Side-chain swaps in an antibody against a DUF2695 protein

The target was a DUF2695 domain-containing protein from Cytophagales.

Target sequence: MSAKDEKQKRKALLNSFKQQQRDEKLAGLPLPLTELKALFDYLDEELSETDCDDTLLLTKQFLQKRNLPVTTVTEWLGDHGGYCDCEVLANVEEKFEDVL

Starting antibody Fv, numbered sequentially along each chain: VH: EVQLVESGGGLVQPGGSLRLSCAASGFSLRYRYVHWVRQAPGKGLEWVASIRGRRGRTSYADSVKGRFTISADTSKNTAYLQMNSLRAEDTAVYYCARDGYDPDVPRSAHKALAYWGQGTLVTVSS VL: DIQMTQSPSSLSASVGDRVTITCRASQSIRNRLAWYQQKPGKAPKLLIYSASNLYSGVPSRFSGSRSGTDFTLTISSLQPEDFATYYCQQGSKRPTFGQGTKVEIK

In silico complex, binder last:
Amino acid sequence: MSAKDEKQKRKALLNSFKQQQRDEKLAGLPLPLTELKALFDYLDEELSETDCDDTLLLTKQFLQKRNLPVTTVTEWLGDHGGYCDCEVLANVEEKFEDVL
Amino acid sequence: EVQLVESGGGLVQPGGSLRLSCAASGFSLRYRYVHWVRQAPGKGLEWVASIRGRRGRTSYADSVKGRFTISADTSKNTAYLQMNSLRAEDTAVYYCARDGYDPDVPRSAHKALAYWGQGTLVTVSS
Amino acid sequence: DIQMTQSPSSLSASVGDRVTITCRASQSIRNRLAWYQQKPGKAPKLLIYSASNLYSGVPSRFSGSRSGTDFTLTISSLQPEDFATYYCQQGSKRPTFGQGTKVEIK
């Protein structure tokens, strides 16, 4: 087996691992991906006008208005570094960039 | 380690243009606000502009609006400040700064500028 | 924009003195107030964020407090290395800074 063949096999294995990670992230979402993208867009717009109050106030308002599961989603956000509306943008969006 | 390195300062005539760069390392410009803050000789600090690379959301101080443009190239992890129609009062040290968010630490230093570059001097003079 | 009125503009104190610097915001900013130290020729350093939280690596002699729109930076026992200019900054809206307080050691 040539060095070129081994390099190609290692690259294919890495790509398969990355795809599995993305699939697991998608399967673990507590809301549709389109709604998660919309949440981030909403927070970006609102926080450009209104200061964060160190809670998930804006996030909860978004979820309630769209009839999404508030408790499930906010617990999931906290598990991923989103303890307040500002942190949802700063931490959670970056953590999930590979599926967004 | 978070680092910010400014470059592009120099001497320019009134009405001229200059582009500043802020090279970032240790974090992604895509998901963090980066700010330009300036300090005229012997004067205090003045915020100039901000950008977050993800959506390109920008804001500007009234004193520079329409003359300065902040941008980000996330592939180079670098922010830019394009300065046009320069005036003598734009003479300052220009700092690049970032908030103190840390994804692994609750109550990180958000809304405050925890990381600063060493600055680049812009002199606007005939 | 929110104006930050900082006082005094300068002060002189001896090593060991308790030093107090104040900032007042022109409107409510809740706890979105930071304090910075700047020495000549250097970039500012963050001391206090969210009005009263000590930033990592900052000596415990520095503290911050809030009463409504009035904010205070306190140095409990001034040291020779505390010679610097201090700025407050609000982060509630577009950032604005106080005009600075120069602290001189007697």
């Amino acid at each position: 087996m040539s060095a070129k063949d081994e390099k190609q096999k290692r690259k294919a294995l890495l790509n398969s691992f990355k795809q599995q990670q993305r699939d697991e992230k998608l399967a673990g979402l507590p809301l549709p991906l389109t709604e998660l993208k919309a949440l981030f867009d909403y927070l970006d717009e609102e926080l450009s006008e209104t200061d964060c109050d160190d809670t998930l106030l804006l996030t909860k308002q978004f979820l309630q208005k769209r009839n999404l599961p508030v408790t499930t989603v906010t617990e999931w956000l906290g598990d991923h570094g989103g303890y307040c509306d500002c942190e949802v943008l700063a931490n959670v969006e970056e953590k999930f960039e590979d599926v967004l | 380690e978070v680092q910010l390195v400014e470059s592009g300062g120099g001497l320019v005539q009134p009405g001229g243009s200059l582009r500043l760069s802020c090279a970032a390392s240790g974090f992604s410009l895509r998901y963090r606000y980066v700010h330009w803050v300036r300090q005229a000789p012997g004067k205090g600090l003045e915020w100039v502009a901000s950008i977050r690379g993800r959506r390109g959301r920008t804001s500007y101080a009234d004193s520079v609006k329409g003359r300065f443009t902040i941008s980000a190239d996330t592939s180079k992890n670098t922010a830019y400040l394009q300065m046009n129609s320069l005036r003598a009062e734009d003479t300052a040290v220009y700092y690049c700064a970032r908030d103190g968010y840390d994804p692994d630490v609750p109550r990180s230093a958000h809304k405050a500028l925890a990381y600063w570059g060493q600055g680049t001097l812009v002199t606007v003079s005939s | 924009d929110i104006q930050m009125t900082q006082s005094p503009s300068s002060l002189s104190a001896s090593v060991g003195d308790r030093v107090t610097i104040t900032c007042r915001a022109s409107q409510s900013i809740r706890n979105r107030l930071a304090w910075y130290q700047q020495k000549p020729g250097k970039a500012p350093k963050l001391l206090i964020y969210s009005a009263s939280n000590l930033y990592s690596g900052v000596p415990s002699r520095f503290s911050g407090s809030r009463s409504g729109t009035d904010f205070t930076l306190t140095i409990s026992s001034l040291q020779p290395e505390d010679f610097a200019t201090y700025y407050c900054q609000q982060g509630s809206k577009r950032p604005t800074f106080g005009q600075g307080t120069k602290v001189e050691i007697k």

All structures and binding effects described here were inferred by computation, not observed in experiments.

1. Heavy-chain Y101E and P106N with light-chain R30I gave a poorer predicted binder than the starting baseline. In CDR-H3, Tyr101 had rested against target Cys86, Glu87 and Ala90. Glutamate hydrogen-bonded to target Asn91 but sat near Glu87, where like charges probably repelled. The other swaps cost heavy-chain Pro106 its contact with target Tyr83, and light-chain Arg30 (CDR-L1) its salt bridge to target Asp51.

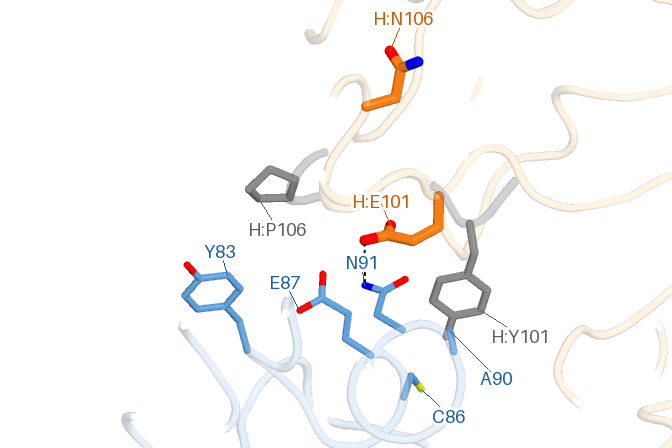
Heavy-chain Y101E and P106N near target Tyr83, Glu87 and Asn91, with old side chains gray, new ones orange and target residues blue. In every panel, a dashed line is a polar contact in that particular model; a bond that most other predictions lack is treated as absent in the text.

2. Heavy-chain Y31F, R52Y and R55L, together with light-chain N31S, came out far behind in the prediction. No reliable pose emerged, leaving only the old contacts as clues. In CDR-H2, Arg52 had paired with target Glu93, and Arg55 with both Asp41 and Glu93, so losing their positive charges plausibly hurt. Phenylalanine also lacks the hydroxyl of Tyr31 (CDR-H1), which had hydrogen-bonded to target Glu97. Light-chain Asn31 had only grazed the target.

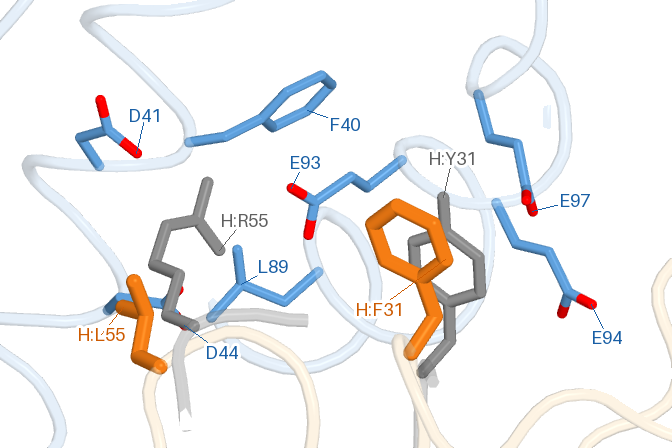
Heavy-chain Y31F and R55L near target Asp41, Glu93 and Glu97.

3. A variant carrying heavy-chain R52W and K111R plus light-chain R32N was predicted to bind much more weakly. Its placement was uncertain. Heavy-chain Lys111 (CDR-H3) and light-chain Arg32 (CDR-L1) had both paired with Asp51 in an acidic target loop. K111R conserved charge, making the two lost arginines likelier causes.

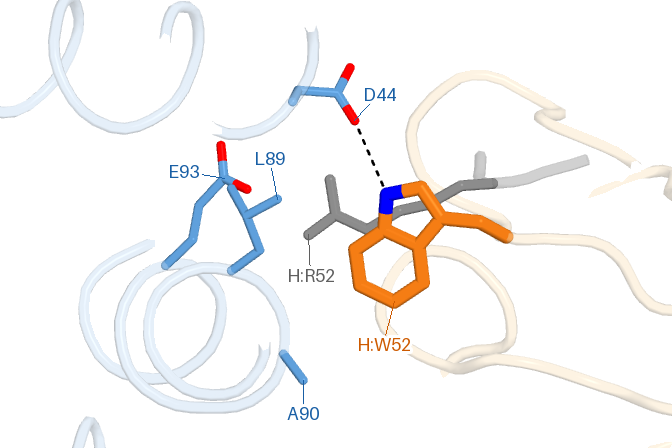
Heavy-chain R52W near target Leu89 and Glu93.

4. Heavy-chain Y31F and R52H with light-chain R32L scored far below the baseline. Again the complex could not be modelled with confidence. Histidine is shorter than arginine and mostly uncharged, so it probably could not hold target Glu93, while leucine offered no charge to target Asp51 or Asp54.

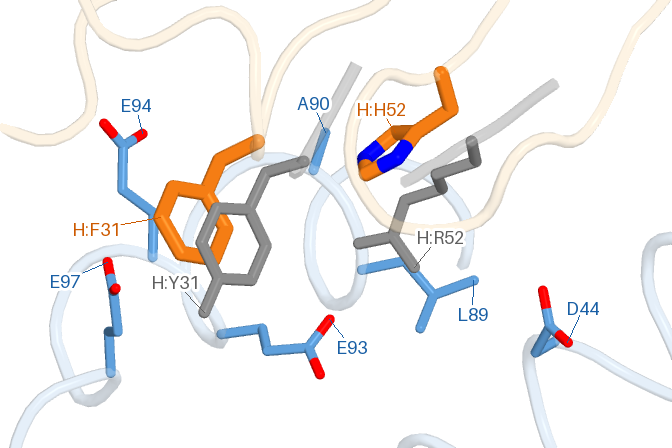
Heavy-chain Y31F and R52H near target Leu89, Glu93 and Glu97.

5. Heavy-chain R32K and H110N produced a better predicted binder, which became the baseline. In CDR-H1, Lys32 kept the salt bridge to target Glu94 but dropped a hydrogen bond to the Ala90 backbone. In CDR-H3, Asn110 gave up histidine's bond to target Asp54 and merely brushed Glu87. The benefit may have been indirect, since nearby heavy-chain Arg107 gained contacts with target Tyr83 and Glu87.

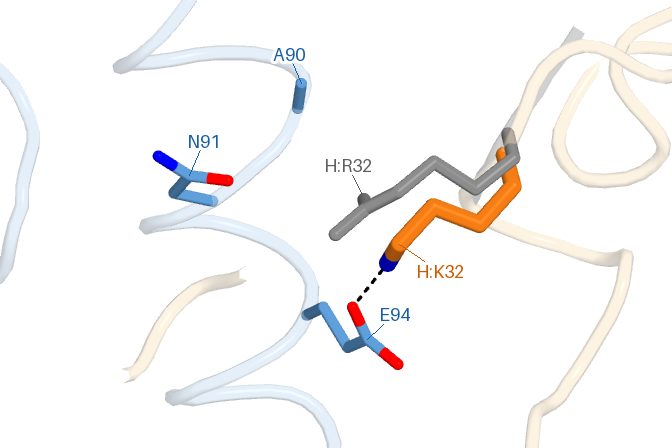
Heavy-chain R32K near target Ala90, Asn91 and Glu94.

6. With heavy-chain Y31E and R54T, the variant fell far behind in the prediction. It had no dependable pose. Tyr31 had lain against target Glu93, Glu94 and Glu97, where another carboxylate would be expected to meet repulsion. Threonine in CDR-H2 also removed the charge that had linked Arg54 to target Glu93.

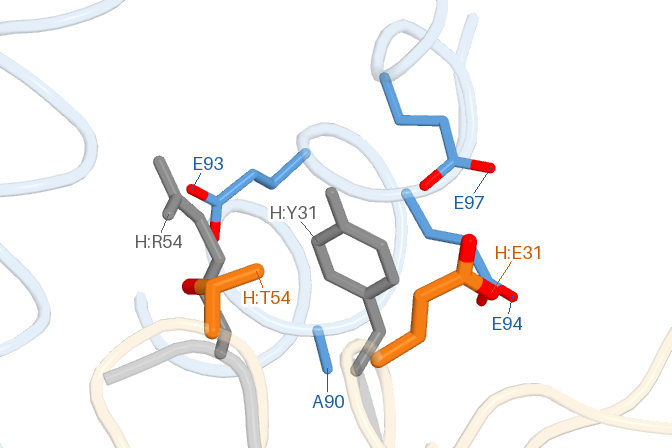
Heavy-chain Y31E and R54T, laid onto the earlier design's pose, near target Glu93, Glu94 and Glu97.

7. Heavy-chain R107P and light-chain K93N were together predicted to bind more weakly. Proline has neither charge nor a backbone NH, and it lost Arg107's salt bridge and backbone hydrogen bond to target Glu87, along with the packing on Tyr83. In CDR-L3, Asn93 hydrogen-bonded to target Asp51 and the Leu47 backbone, where lysine had made no lasting contact. The losses apparently outweighed this gain.

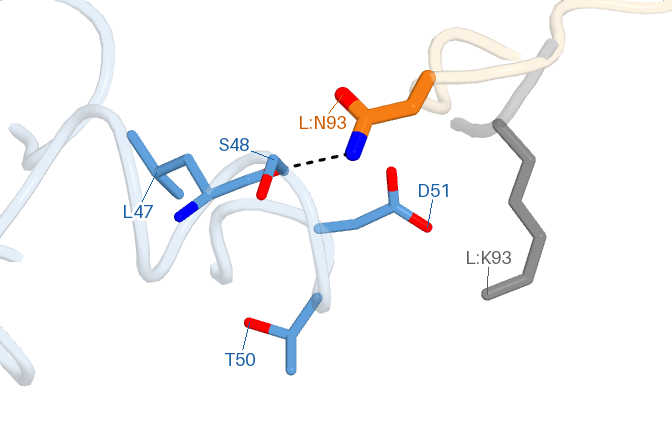
Light-chain K93N near target Leu47, Thr50 and Asp51.

8. Heavy-chain R107G and N110H made a much poorer predicted binder. Restored His110 reached target Tyr83 and Glu87, but Gly107 held neither. The pose shifted, and heavy-chain Tyr101 came away from target Cys86, Glu87 and Ala90. Exchanging arginine for flexible glycine may have unsettled CDR-H3.

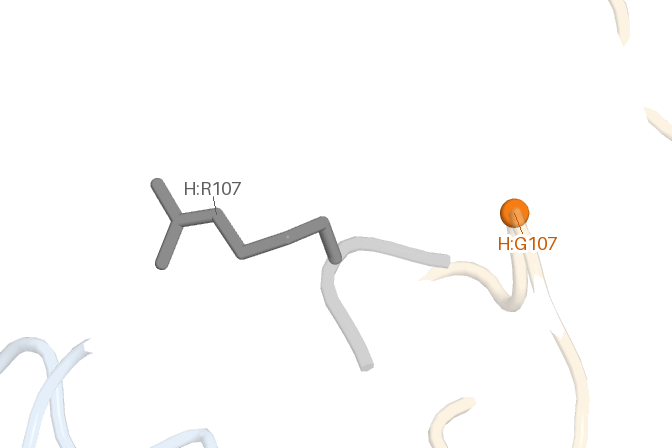
Heavy-chain R107G, with the old binder laid onto the new pose and no target residue near enough to draw.

9. Heavy-chain R52K with light-chain S92G and K93N scored above the baseline and replaced it. Light-chain Asn93 again bonded to target Leu47 and Asp51, suggesting that a short amide suited this spot, while Gly92 gave up serine's bond to Asp51. Heavy-chain Arg107, present this time, added a salt bridge to target Asp54. Heavy-chain Lys52 lost arginine's grip on target Leu89 and Glu93, so that swap may simply have been tolerated.

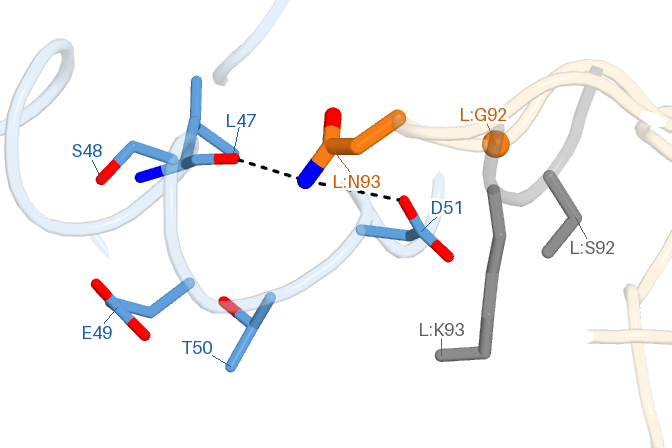
Light-chain K93N and S92G near target Leu47, Thr50 and Asp51.

10. Heavy-chain R107Y and N110R came out behind in the prediction. Tyr107 still packed against target Tyr83 but lost the salt bridges to Asp54 and Glu87. Arg110, replacing an asparagine by then bonded to Glu87, took over both bridges. Supplying the charge from another position was apparently not equivalent, perhaps because the backbone bond from residue 107 to Glu87 also disappeared.

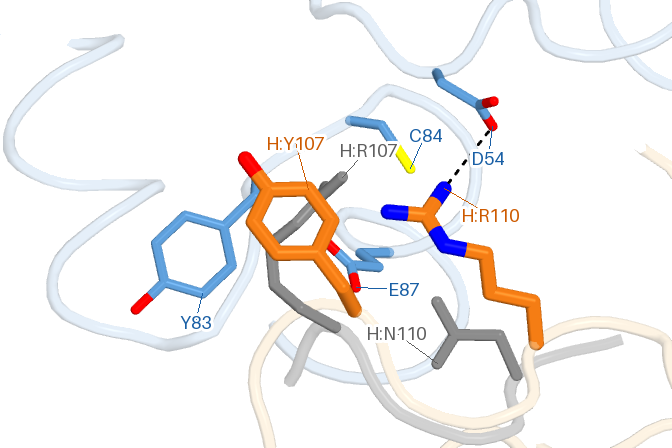
Heavy-chain R107Y and N110R near target Asp54, Tyr83 and Glu87.

11. The heavy-chain swaps K52R, G56D, Y101V and D102N were predicted to tighten binding, and all entered the baseline. Arg52 recovered its salt bridge to target Glu93 and its hydrogen bond to the Leu89 backbone. The smaller Val101 still packed on target Glu87 and Ala90. Asn102 only skimmed target Asn91 but removed a negative charge near an acidic surface. Asp56 in CDR-H2 made no persistent contact, and heavy-chain Arg107 let go of target Asp54 and Tyr83. No single swap could be credited.

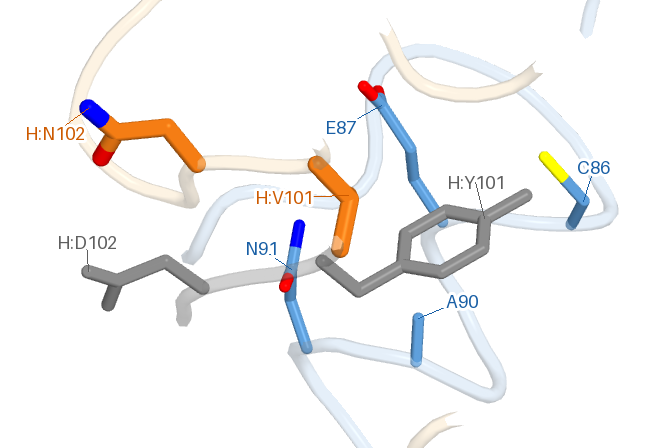
Heavy-chain Y101V and D102N near target Glu87, Ala90 and Asn91.

12. Heavy-chain K32R and R57M yielded a poorer predicted binder. Arg32 reproduced lysine's contacts with target Ala90 and Glu94. In CDR-H2, however, Met57 only packed against target Asp44, where arginine had formed salt bridges with Asp44 and Glu45. That lost charge seemed the likelier cause, although light-chain Asn93 also lost bonds to target Thr50 and Asp51.

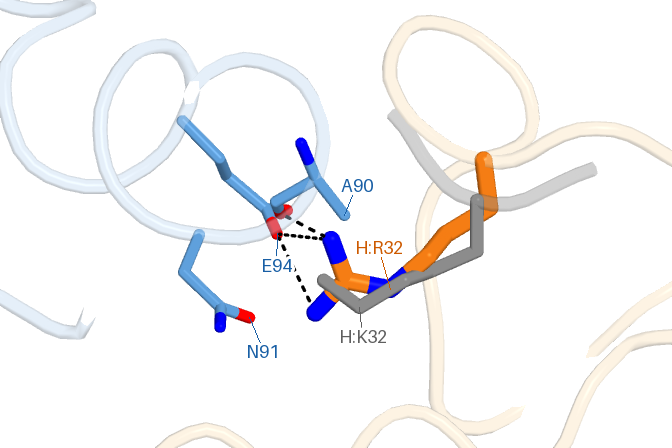
Heavy-chain K32R near target Ala90, Asn91 and Glu94.

13. Heavy-chain P106I with light-chain R32V scored level with the baseline and was not kept. Isoleucine packed on target Tyr83 as proline had. Valine lost the salt bridge to target Asp51 and the bond to the Cys52 backbone. The contacts did not explain the tie, but it pointed to heavy-chain position 52 as the likelier problem in variants 3 and 4.

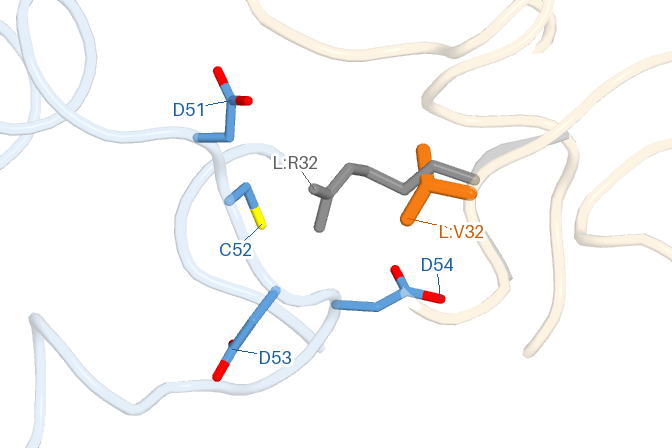
Light-chain R32V near target Asp51, Cys52 and Asp54.

14. Heavy-chain P106L and light-chain R30Y left predicted binding about the same, so the baseline stood. Leucine preserved the nonpolar contact with target Tyr83. Tyrosine gave up Arg30's salt bridge to target Asp53 and only brushed that loop, suggesting that this charge was dispensable here.

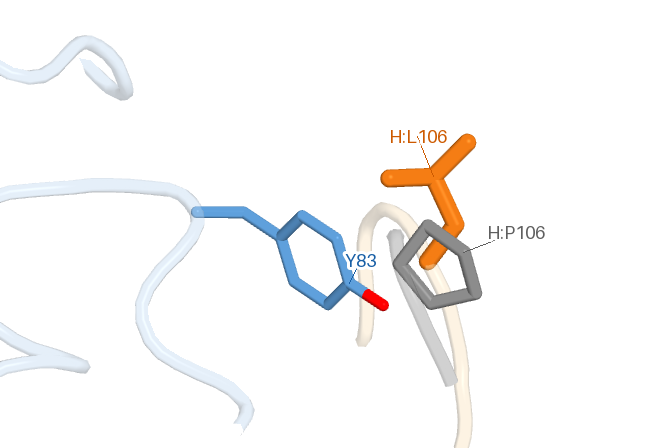
Heavy-chain P106L beside target Tyr83.

15. Heavy-chain R52Y and light-chain R32W were predicted to bind far more weakly. Tryptophan lay against target Asp51, Cys52 and Asp53 without arginine's salt bridge. Tyr52 lost the bonds to target Leu89 and Glu93, and neighboring heavy-chain Arg55 and Arg57 lost their bridges to target Glu93 and Glu45, respectively. A ring at position 52 probably disturbed this charged cluster.

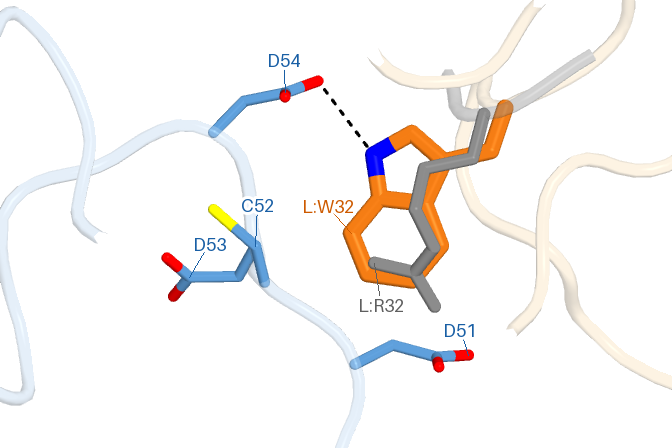
Light-chain R32W near target Asp51, Cys52 and Asp53.

Variant 11 was the best overall, a far better predicted binder than the start, with a confidently modelled interface. It carried heavy-chain R32K, G56D, Y101V, D102N and H110N, and light-chain S92G and K93N.

Final sequence: VH: EVQLVESGGGLVQPGGSLRLSCAASGFSLRYKYVHWVRQAPGKGLEWVASIRGRRDRTSYADSVKGRFTISADTSKNTAYLQMNSLRAEDTAVYYCARDGVNPDVPRSANKALAYWGQGTLVTVSS VL: DIQMTQSPSSLSASVGDRVTITCRASQSIRNRLAWYQQKPGKAPKLLIYSASNLYSGVPSRFSGSRSGTDFTLTISSLQPEDFATYYCQQGGNRPTFGQGTKVEIK

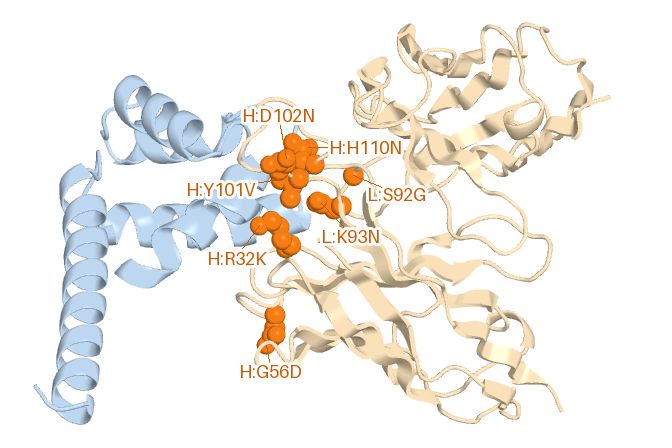
The whole final complex, with the target pale blue, the binder pale orange and side chains that differ from the start as orange spheres.

The predictions favored positive charge facing the target's acidic helices, although no swap was tested alone. Heavy-chain Arg52, Arg54 and Arg55 converged on target Glu93, Arg57 paired with Asp44 and Glu45, and Lys32 with Glu94. Heavy-chain Tyr31 packed and hydrogen-bonded at target Glu97. In CDR-H3, the favored choices were valine at 101 against target Glu87 and Ala90, a nonpolar residue at 106 against Tyr83, arginine at 107 and asparagine at 110.

At the target loop around Asp51, the predictions favored hydrogen bonding from light-chain Asn93, while light-chain Arg30 and Arg32 each appeared replaceable. They argued against aromatic rings at heavy-chain 52, glutamate at heavy-chain 31 or 101, and uncharged replacements for heavy-chain Arg54, Arg55, Arg57 or Arg107.